# Side-chain replacements in a minibinder against a DUF1508 domain-containing protein

The target was a DUF1508 domain-containing protein from Betaproteobacteria.

Target sequence: MSASFQLKKSVDGQFYFSLRAADGLSVLRSETYTTLASARNGIESVRKNAGTESRYAFEKSANGKSYFNLKAANGQIIGSSPLYADPNGAKQAADTVRHHAATAPVHDA

Starting binder sequence: SAAAEVDRFIDEVLRLAGGDRAEIRRILRRASRITGVPVSRYLEYLESPEDIGFLRVRLDLDRERLARQ

The predicted pose of the binder on its target:
């Protein structure tokens, strides 16, 4: 369907979110937050920063797979992609965030 | 080093992701002791195939946090 944020509760009672693309695959997962309000603010931070190319840091994992981090203006990581086999996969996932995060609805999972 | 140990554990977890869950759990318990992150947070990633791809990135981020201390 359309892209959406999934707001989730961690097993230790903290909160986090993911951005699920239209194909059902998640392209971004946040750090954990101690409160629901902070997690919702994290979603808004993604929306605010997703359109800014310099906020994406494309990285390699230790085994050579590709991913990205999305950062706020202060350099703190708001969320990270999963691993992709090559840089094009990470780039496509970042394009999904760039094009859809601002308008994606929030769903409780 | 602690960072190098986490890297080796990450590679083992990915190699074993579709394999022996008991061995994966043992590896994640070691990662938990190294990073200081509760093991339950790592184990949560094993609940769906969608989440396994994020586990490696989480371990990398926790390794980087440890390296800055």
């Amino acid at each position: 369907m359309s892209a959406s944020f999934q707001l989730k509760k961690s097993v230790d009672g903290q909160f986090y979110f993911s951005l699920r693309a239209a194909d059902g695959l998640s392209v971004l997962r946040s750090e954990t937050y101690t409160t629901l309000a902070s997690a919702r603010n994290g979603i808004e931070s993604v929306r605010k920063n997703a359109g800014t190319e310099s906020r994406y840091a494309f990285e390699k994992s230790a085994n050579g797979k590709s991913y990205f981090n999305l950062k706020a203006a202060n350099g703190q990581i708001i969320g990270s992609s999963p691993l992709y086999a090559d840089p094009n996969g990470a780039k496509q996932a970042a394009d999904t965030v760039r094009h859809h995060a601002a308008t994606a609805p929030v769903h409780d999972a | 080093s602690a960072a190098a140990e986490v890297d080796r554990f990450i590679d083992e977890v990915l190699r074993l992701a579709g394999g022996d869950r008991a061995e994966i759990r043992r590896i994640l318990r070691r990662a938990s002791r190294i990073t200081g992150v509760p093991v339950s947070r790592y184990l949560e990633y094993l609940e769906s195939p969608e989440d396994i791809g994020f586990l490696r990135v989480r371990l990398d981020l926790d390794r980087e946090r440890l390296a800055r201390q």

All structures and outcomes described here were computed, and none was measured in a binding experiment.

## 1. V57N

The first candidate, V57N in binder helix 4, ranked worse than the starting design, which remained the incumbent. The valine had rested against target Y67, P82 and L83, a largely nonpolar patch that probably suited a polar amide poorly. The candidate could not be placed reliably on the target.

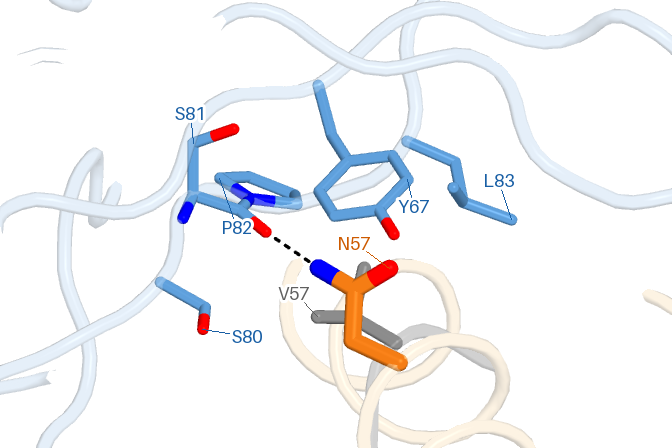
V57N near target Y67, P82 and L83, with the old side chain in gray, the new one in orange and target residues in blue. Dashes in these pictures mark polar contacts in a single prediction; only those that persist from model to model count as bonds in the text.

## 2. E44T

In helix 3, E44T was predicted to be neutral and was not kept. The glutamate had lain against target S10 and V11, whereas threonine retained S10 and formed a hydrogen bond to target R29. Binder Y45 also gained a hydrogen bond to that arginine, but gains and losses apparently balanced.

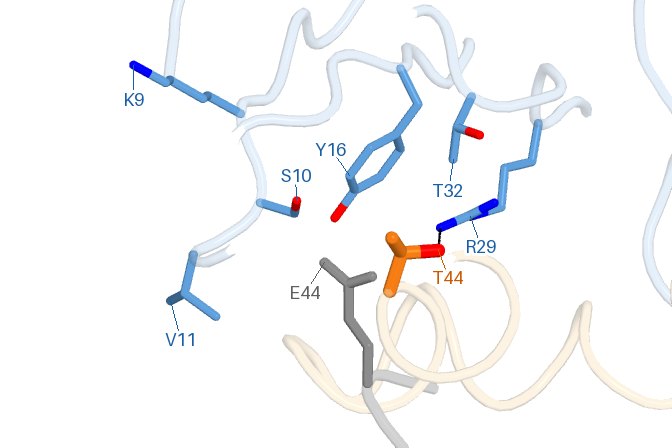
E44T beside target S10, V11 and R29.

## 3. R58V and L61F

Together, R58V and L61F in helix 4 were strongly disfavored by the calculation. Binder R58 had only grazed target E31, and L61 had lightly touched target N69, I77 and S80. These marginal contacts did not explain so large an effect. No dependable complex was obtained, and neither replacement could be blamed individually.

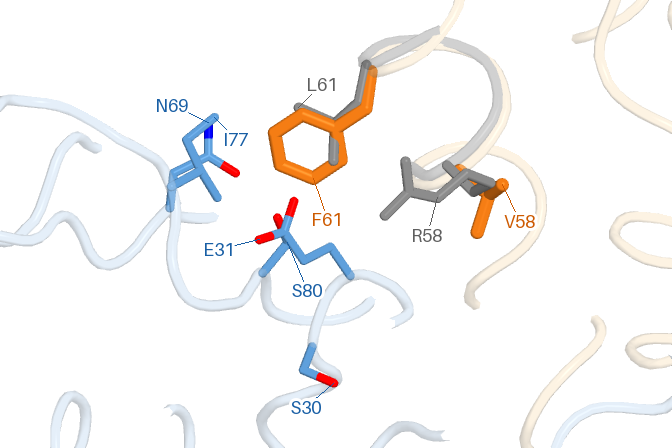
R58V and L61F superimposed on the incumbent's pose, near target E31, N69, I77 and S80.

## 4. E44Y

The replacement E44Y gave a poorer predicted binder. The site beside target S10 and V11 had tolerated threonine, so an aromatic ring may have been too bulky there. The candidate's binding mode was too uncertain to confirm this.

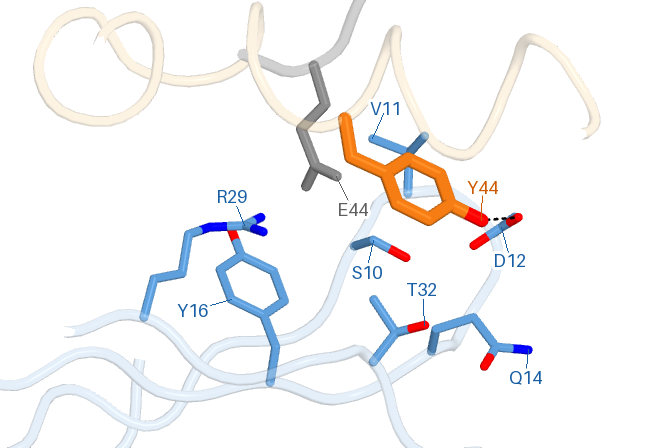
E44Y among target S10, V11, D12 and R29.

## 5. L61A

L61A was predicted to weaken binding, and the starting design again stood. Although the leucine had only brushed target N69, I77 and S80, the alanine candidate had no well-defined position on the target. The longer side chain may have shielded that surface or supported helix 4.

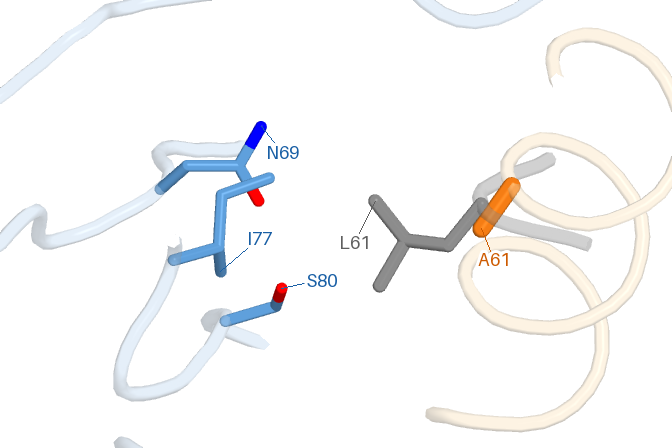
L61A opposite target N69, I77 and S80.

## 6. F54S and R56P

The candidate combining F54S and R56P in helix 4 ranked far worse. Binder F54 had nestled among target S26, L28, R29, S81 and P82, while R56 had leaned on target S61, A62 and L83. No trustworthy arrangement of the new complex emerged. Serine could not fill the space of a phenyl ring, and proline tends to break helices, so either or both may have been responsible.

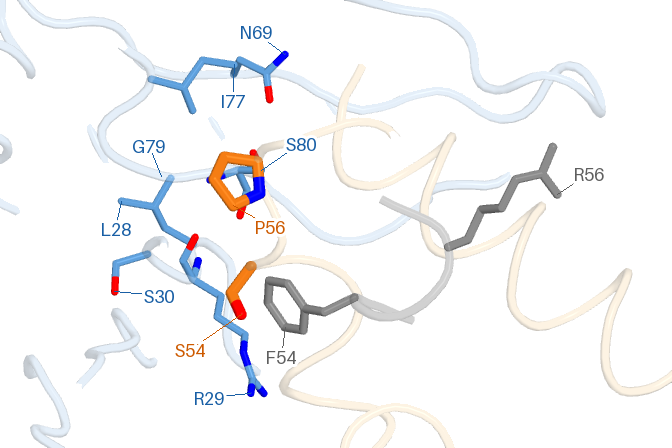
F54S and R56P overlaid on the incumbent's pose, with target L28, R29, I77 and S80.

## 7. D11E

D11E in helix 1 left the ranking essentially unchanged and was not adopted. The longer acid traded a glancing contact with target N63 for an equally slight one with A62. Elsewhere, binder L14 met target N63, and binder E50 lost its hydrogen bond to target S26. Position 11 appeared peripheral to the interface.

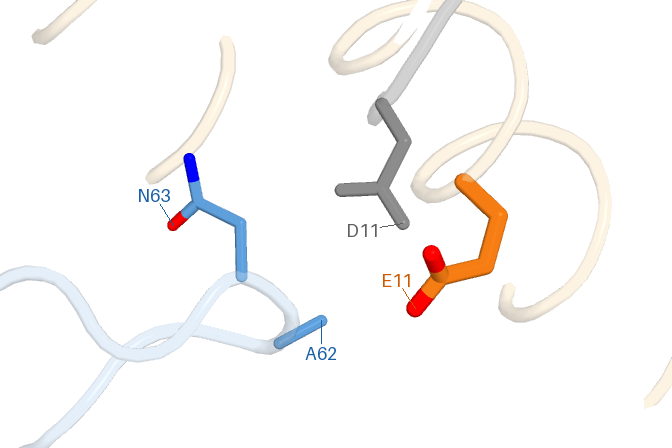
D11E near target A62 and N63.

## 8. E64K

E64K in helix 4 was predicted to strengthen binding, and this candidate became the incumbent. The glutamate had made no persistent contact with the target. Lysine formed a salt bridge with target E59 and hydrogen bonds to target Y67 and the backbone of K60. Reversing the charge thus supplied a cationic donor to a site rich in acceptors, which plausibly explained the gain. Binder E44 also acquired a salt bridge with target R29, and binder D60 settled against target Y67.

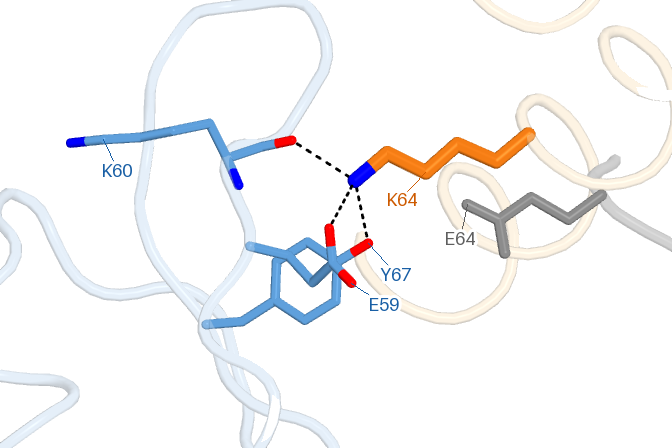
E64K with target E59, K60 and Y67.

## 9. E44W

The calculation disfavored E44W relative to the new incumbent. There, the glutamate had paired with target R29 while lying near the like-charged D12. Tryptophan gave up that salt bridge, spread across target S10, D12, Q14 and T32, and formed a hydrogen bond to D12. Binder R41 no longer rested on target T32, although binder E50 gained a salt bridge with target K8. As with tyrosine, a large ring seemed ill suited to this polar site, despite its broad contact.

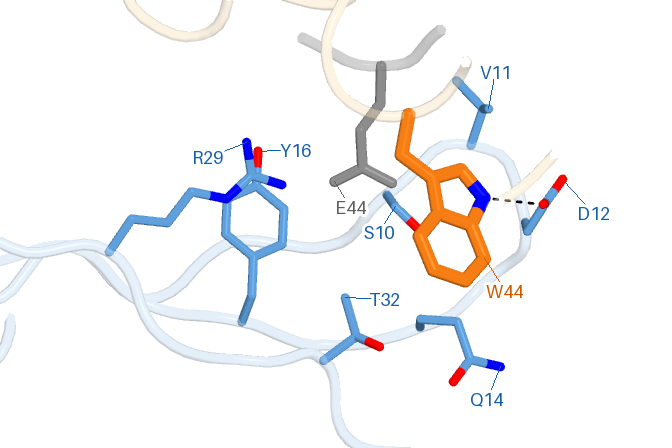
E44W among target S10, D12, Q14, R29 and T32.

## 10. L61G and R63A

Pairing L61G with R63A in helix 4 was predicted to be deleterious. The leucine's contact with target Y67 dwindled with glycine, and alanine lost the arginine's contact with target A62. New salt bridges from binder E50 and D51 to target K8 did not compensate. Lost packing and glycine's low helix propensity were plausible causes, in keeping with L61A, but the two replacements were not separated.

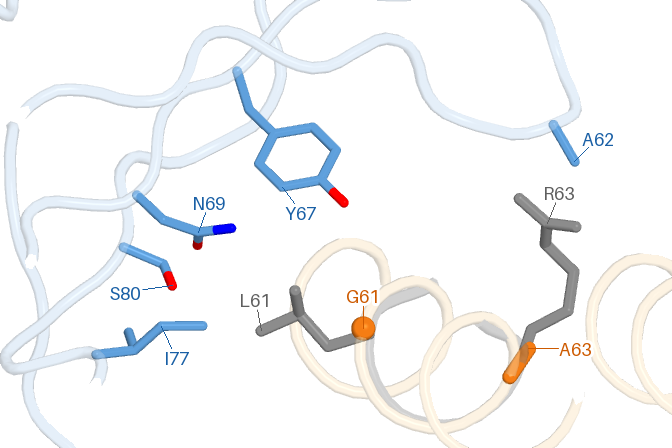
L61G and R63A near target A62, Y67 and I77.

## 11. F54E and R63K

With F54E and R63K, the candidate was a far poorer predicted binder. The phenylalanine had covered target S26 through R29, S81 and P82, and the arginine had touched target A62. The altered binder could not be positioned with confidence. Burying a charge in place of the ring seemed more disruptive than exchanging one basic residue for another, although neither replacement was tested alone.

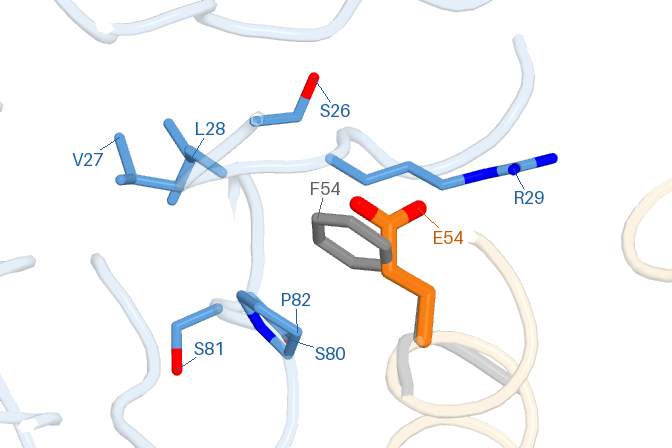
F54E mapped onto the incumbent's pose, among target S26, L28, R29, S81 and P82.

## 12. R56L

R56L ranked better and was carried forward alongside E64K. The arginine had formed a hydrogen bond to target N63 and lain against L83, and leucine retained only the latter contact. A compact, helix-favoring hydrocarbon probably matched the target's leucine better than a long, charged side chain did. The gain came despite the loss of the salt bridge between binder E44 and target R29.

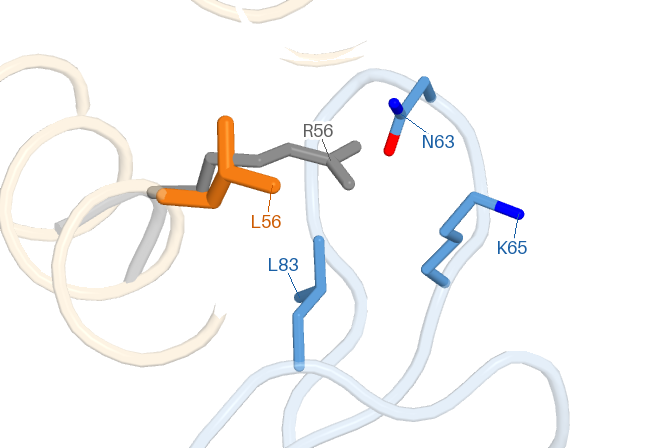
R56L beside target N63, K65 and L83.

## 13. Y45F

The calculation was indifferent to Y45F in helix 3, so tyrosine was retained. Both rings rested on target R29, suggesting that the hydroxyl group contributed little. Nearby, binder E44 regained its salt bridge with target R29 but no longer lay against S10.

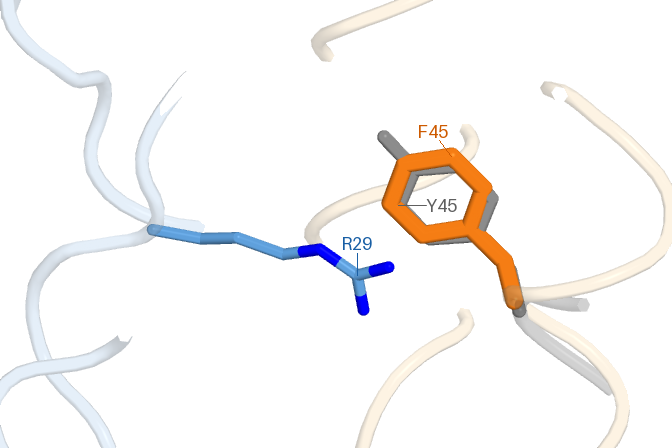
Y45F next to target R29.

## 14. R41H and E44T

The helix 3 pair R41H and E44T was predicted to be beneficial, and both replacements entered the incumbent. Histidine preserved the arginine's hydrogen bond to target Q14 and its packing against T32, but lost the salt bridge with D12 and the hydrogen bond to T32. Threonine exchanged the glutamate's hydrogen bonds to target S10 and the V11 backbone for one to R29, and sat against S10 and Y16.

Binder E47 now engaged target S10 and the V11 backbone, and binder L61 reached target I77. The backbone hydrogen bond from binder G53 to target L83 was lost, as was a salt bridge from binder R58 to target E31. The shorter side chains may have let helix 3 sit more snugly. E44T alone had been neutral in the starting design, hinting that R41H or the combination mattered.

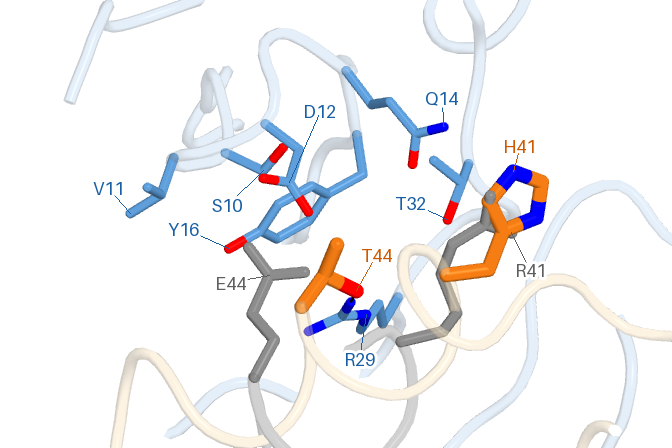
R41H and E44T with target S10, D12, Q14, Y16, R29 and T32.

## 15. Y45K and K64M

Introducing Y45K with K64M was predicted to weaken binding greatly. At position 45, the ring's contact with target R29 gave way to a lysine that scarcely reached target Y16. At position 64, methionine lost the polar bonds to target E59, K60 and Y67, and merely skimmed Y67. Either loss could have been costly, and the new lysine may also have been repelled by target R29.

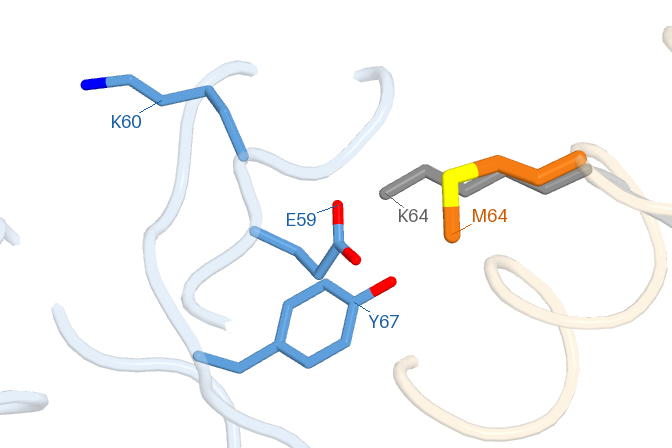
K64M facing target E59, K60 and Y67.

## 16. H41F

H41F ranked about level with the incumbent and was set aside. Phenylalanine lacked histidine's hydrogen bond to target Q14 but lay across Q14, T32 and T34, while binder T44 lost contact with target S10. Broader packing by the ring may have offset these losses.

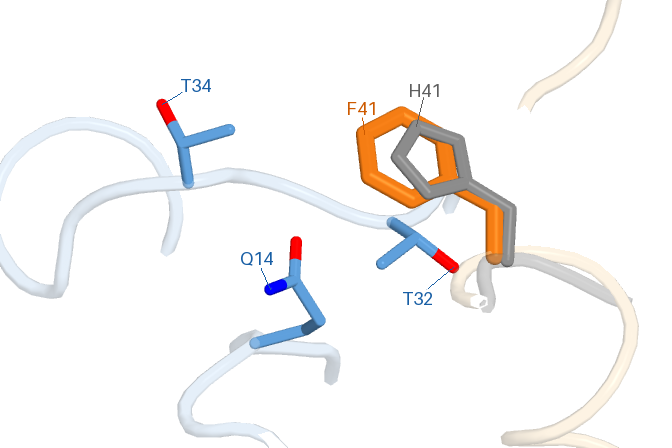
H41F against target Q14, T32 and T34.

## 17. D7A

D7A in helix 1 was favored by the calculation and joined the incumbent. Aspartate and alanine each only grazed target A62, so the local contacts did not explain the result. Elsewhere, binder G53 recovered its backbone hydrogen bond with target L83, and binder T44 lost contact with target Y16. Alanine's greater helix propensity may have contributed.

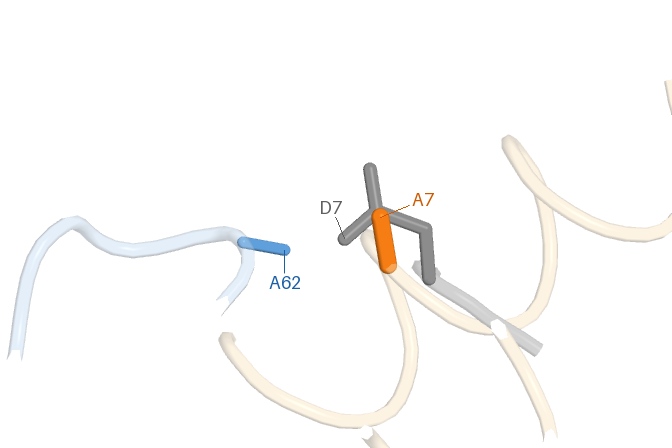
D7A near target A62.

## 18. A31V and T44N

The combination of A31V in helix 2 and T44N in helix 3 was predicted to be neutral, and neither was kept. Position 31 made no lasting target contact with either residue. Asparagine stayed against target S10 and replaced threonine's hydrogen bond to R29 with bonds to S10 and D12. Small polar side chains thus appeared able to find alternative partners here.

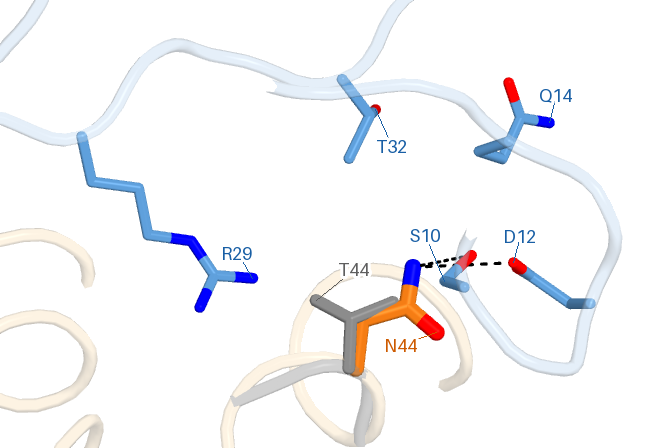
T44N among target S10, D12 and R29.

## The resulting design and the target's preferences

The best design overall was candidate 17, which carried D7A, R41H, E44T, R56L and E64K. It ranked far better than the starting design, and its interface was predicted with confidence.

Final binder sequence: SAAAEVARFIDEVLRLAGGDRAEIRRILRRASRITGVPVSHYLTYLESPEDIGFLLVRLDLDRKRLARQ

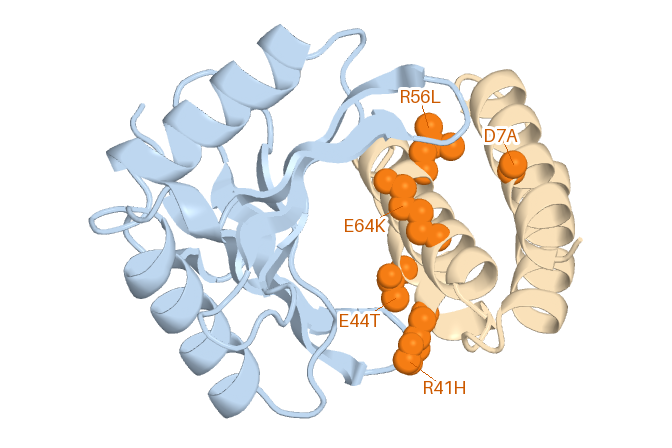
The whole final complex, with the target in pale blue, the binder in pale orange and the side chains that differ from the start as orange spheres.

The predictions favored an interface built on a nonpolar face of binder helix 4. It placed aromatic F54 between target residues 26 to 29 and 81 to 82, and aliphatic L56, V57 and L61 over the surface formed by target Y67, I77, P82 and L83. Polar contacts framed this core: binder D51 paired with target R29, G53 bonded to the target's L83 backbone, and D60 bonded to target Y67 and the A62 backbone. At binder position 64, the calculation preferred a positively charged donor facing target E59.

On helix 3, the predictions favored modest polar side chains at position 44, where threonine, asparagine and glutamate were tolerated, with binder E47 lying along target S10 and V11. Tyrosine or phenylalanine served at position 45 against target R29, and histidine or phenylalanine at position 41 against target Q14 and T32.

The calculation disfavored large aromatic residues at binder position 44, a polar amide at 57 and truncation at 61. On the less direct evidence of paired replacements, it also argued against polar or charged residues at 54, proline at 56, valine at 58 with phenylalanine at 61, and losing the ring at 45 together with the charge at 64.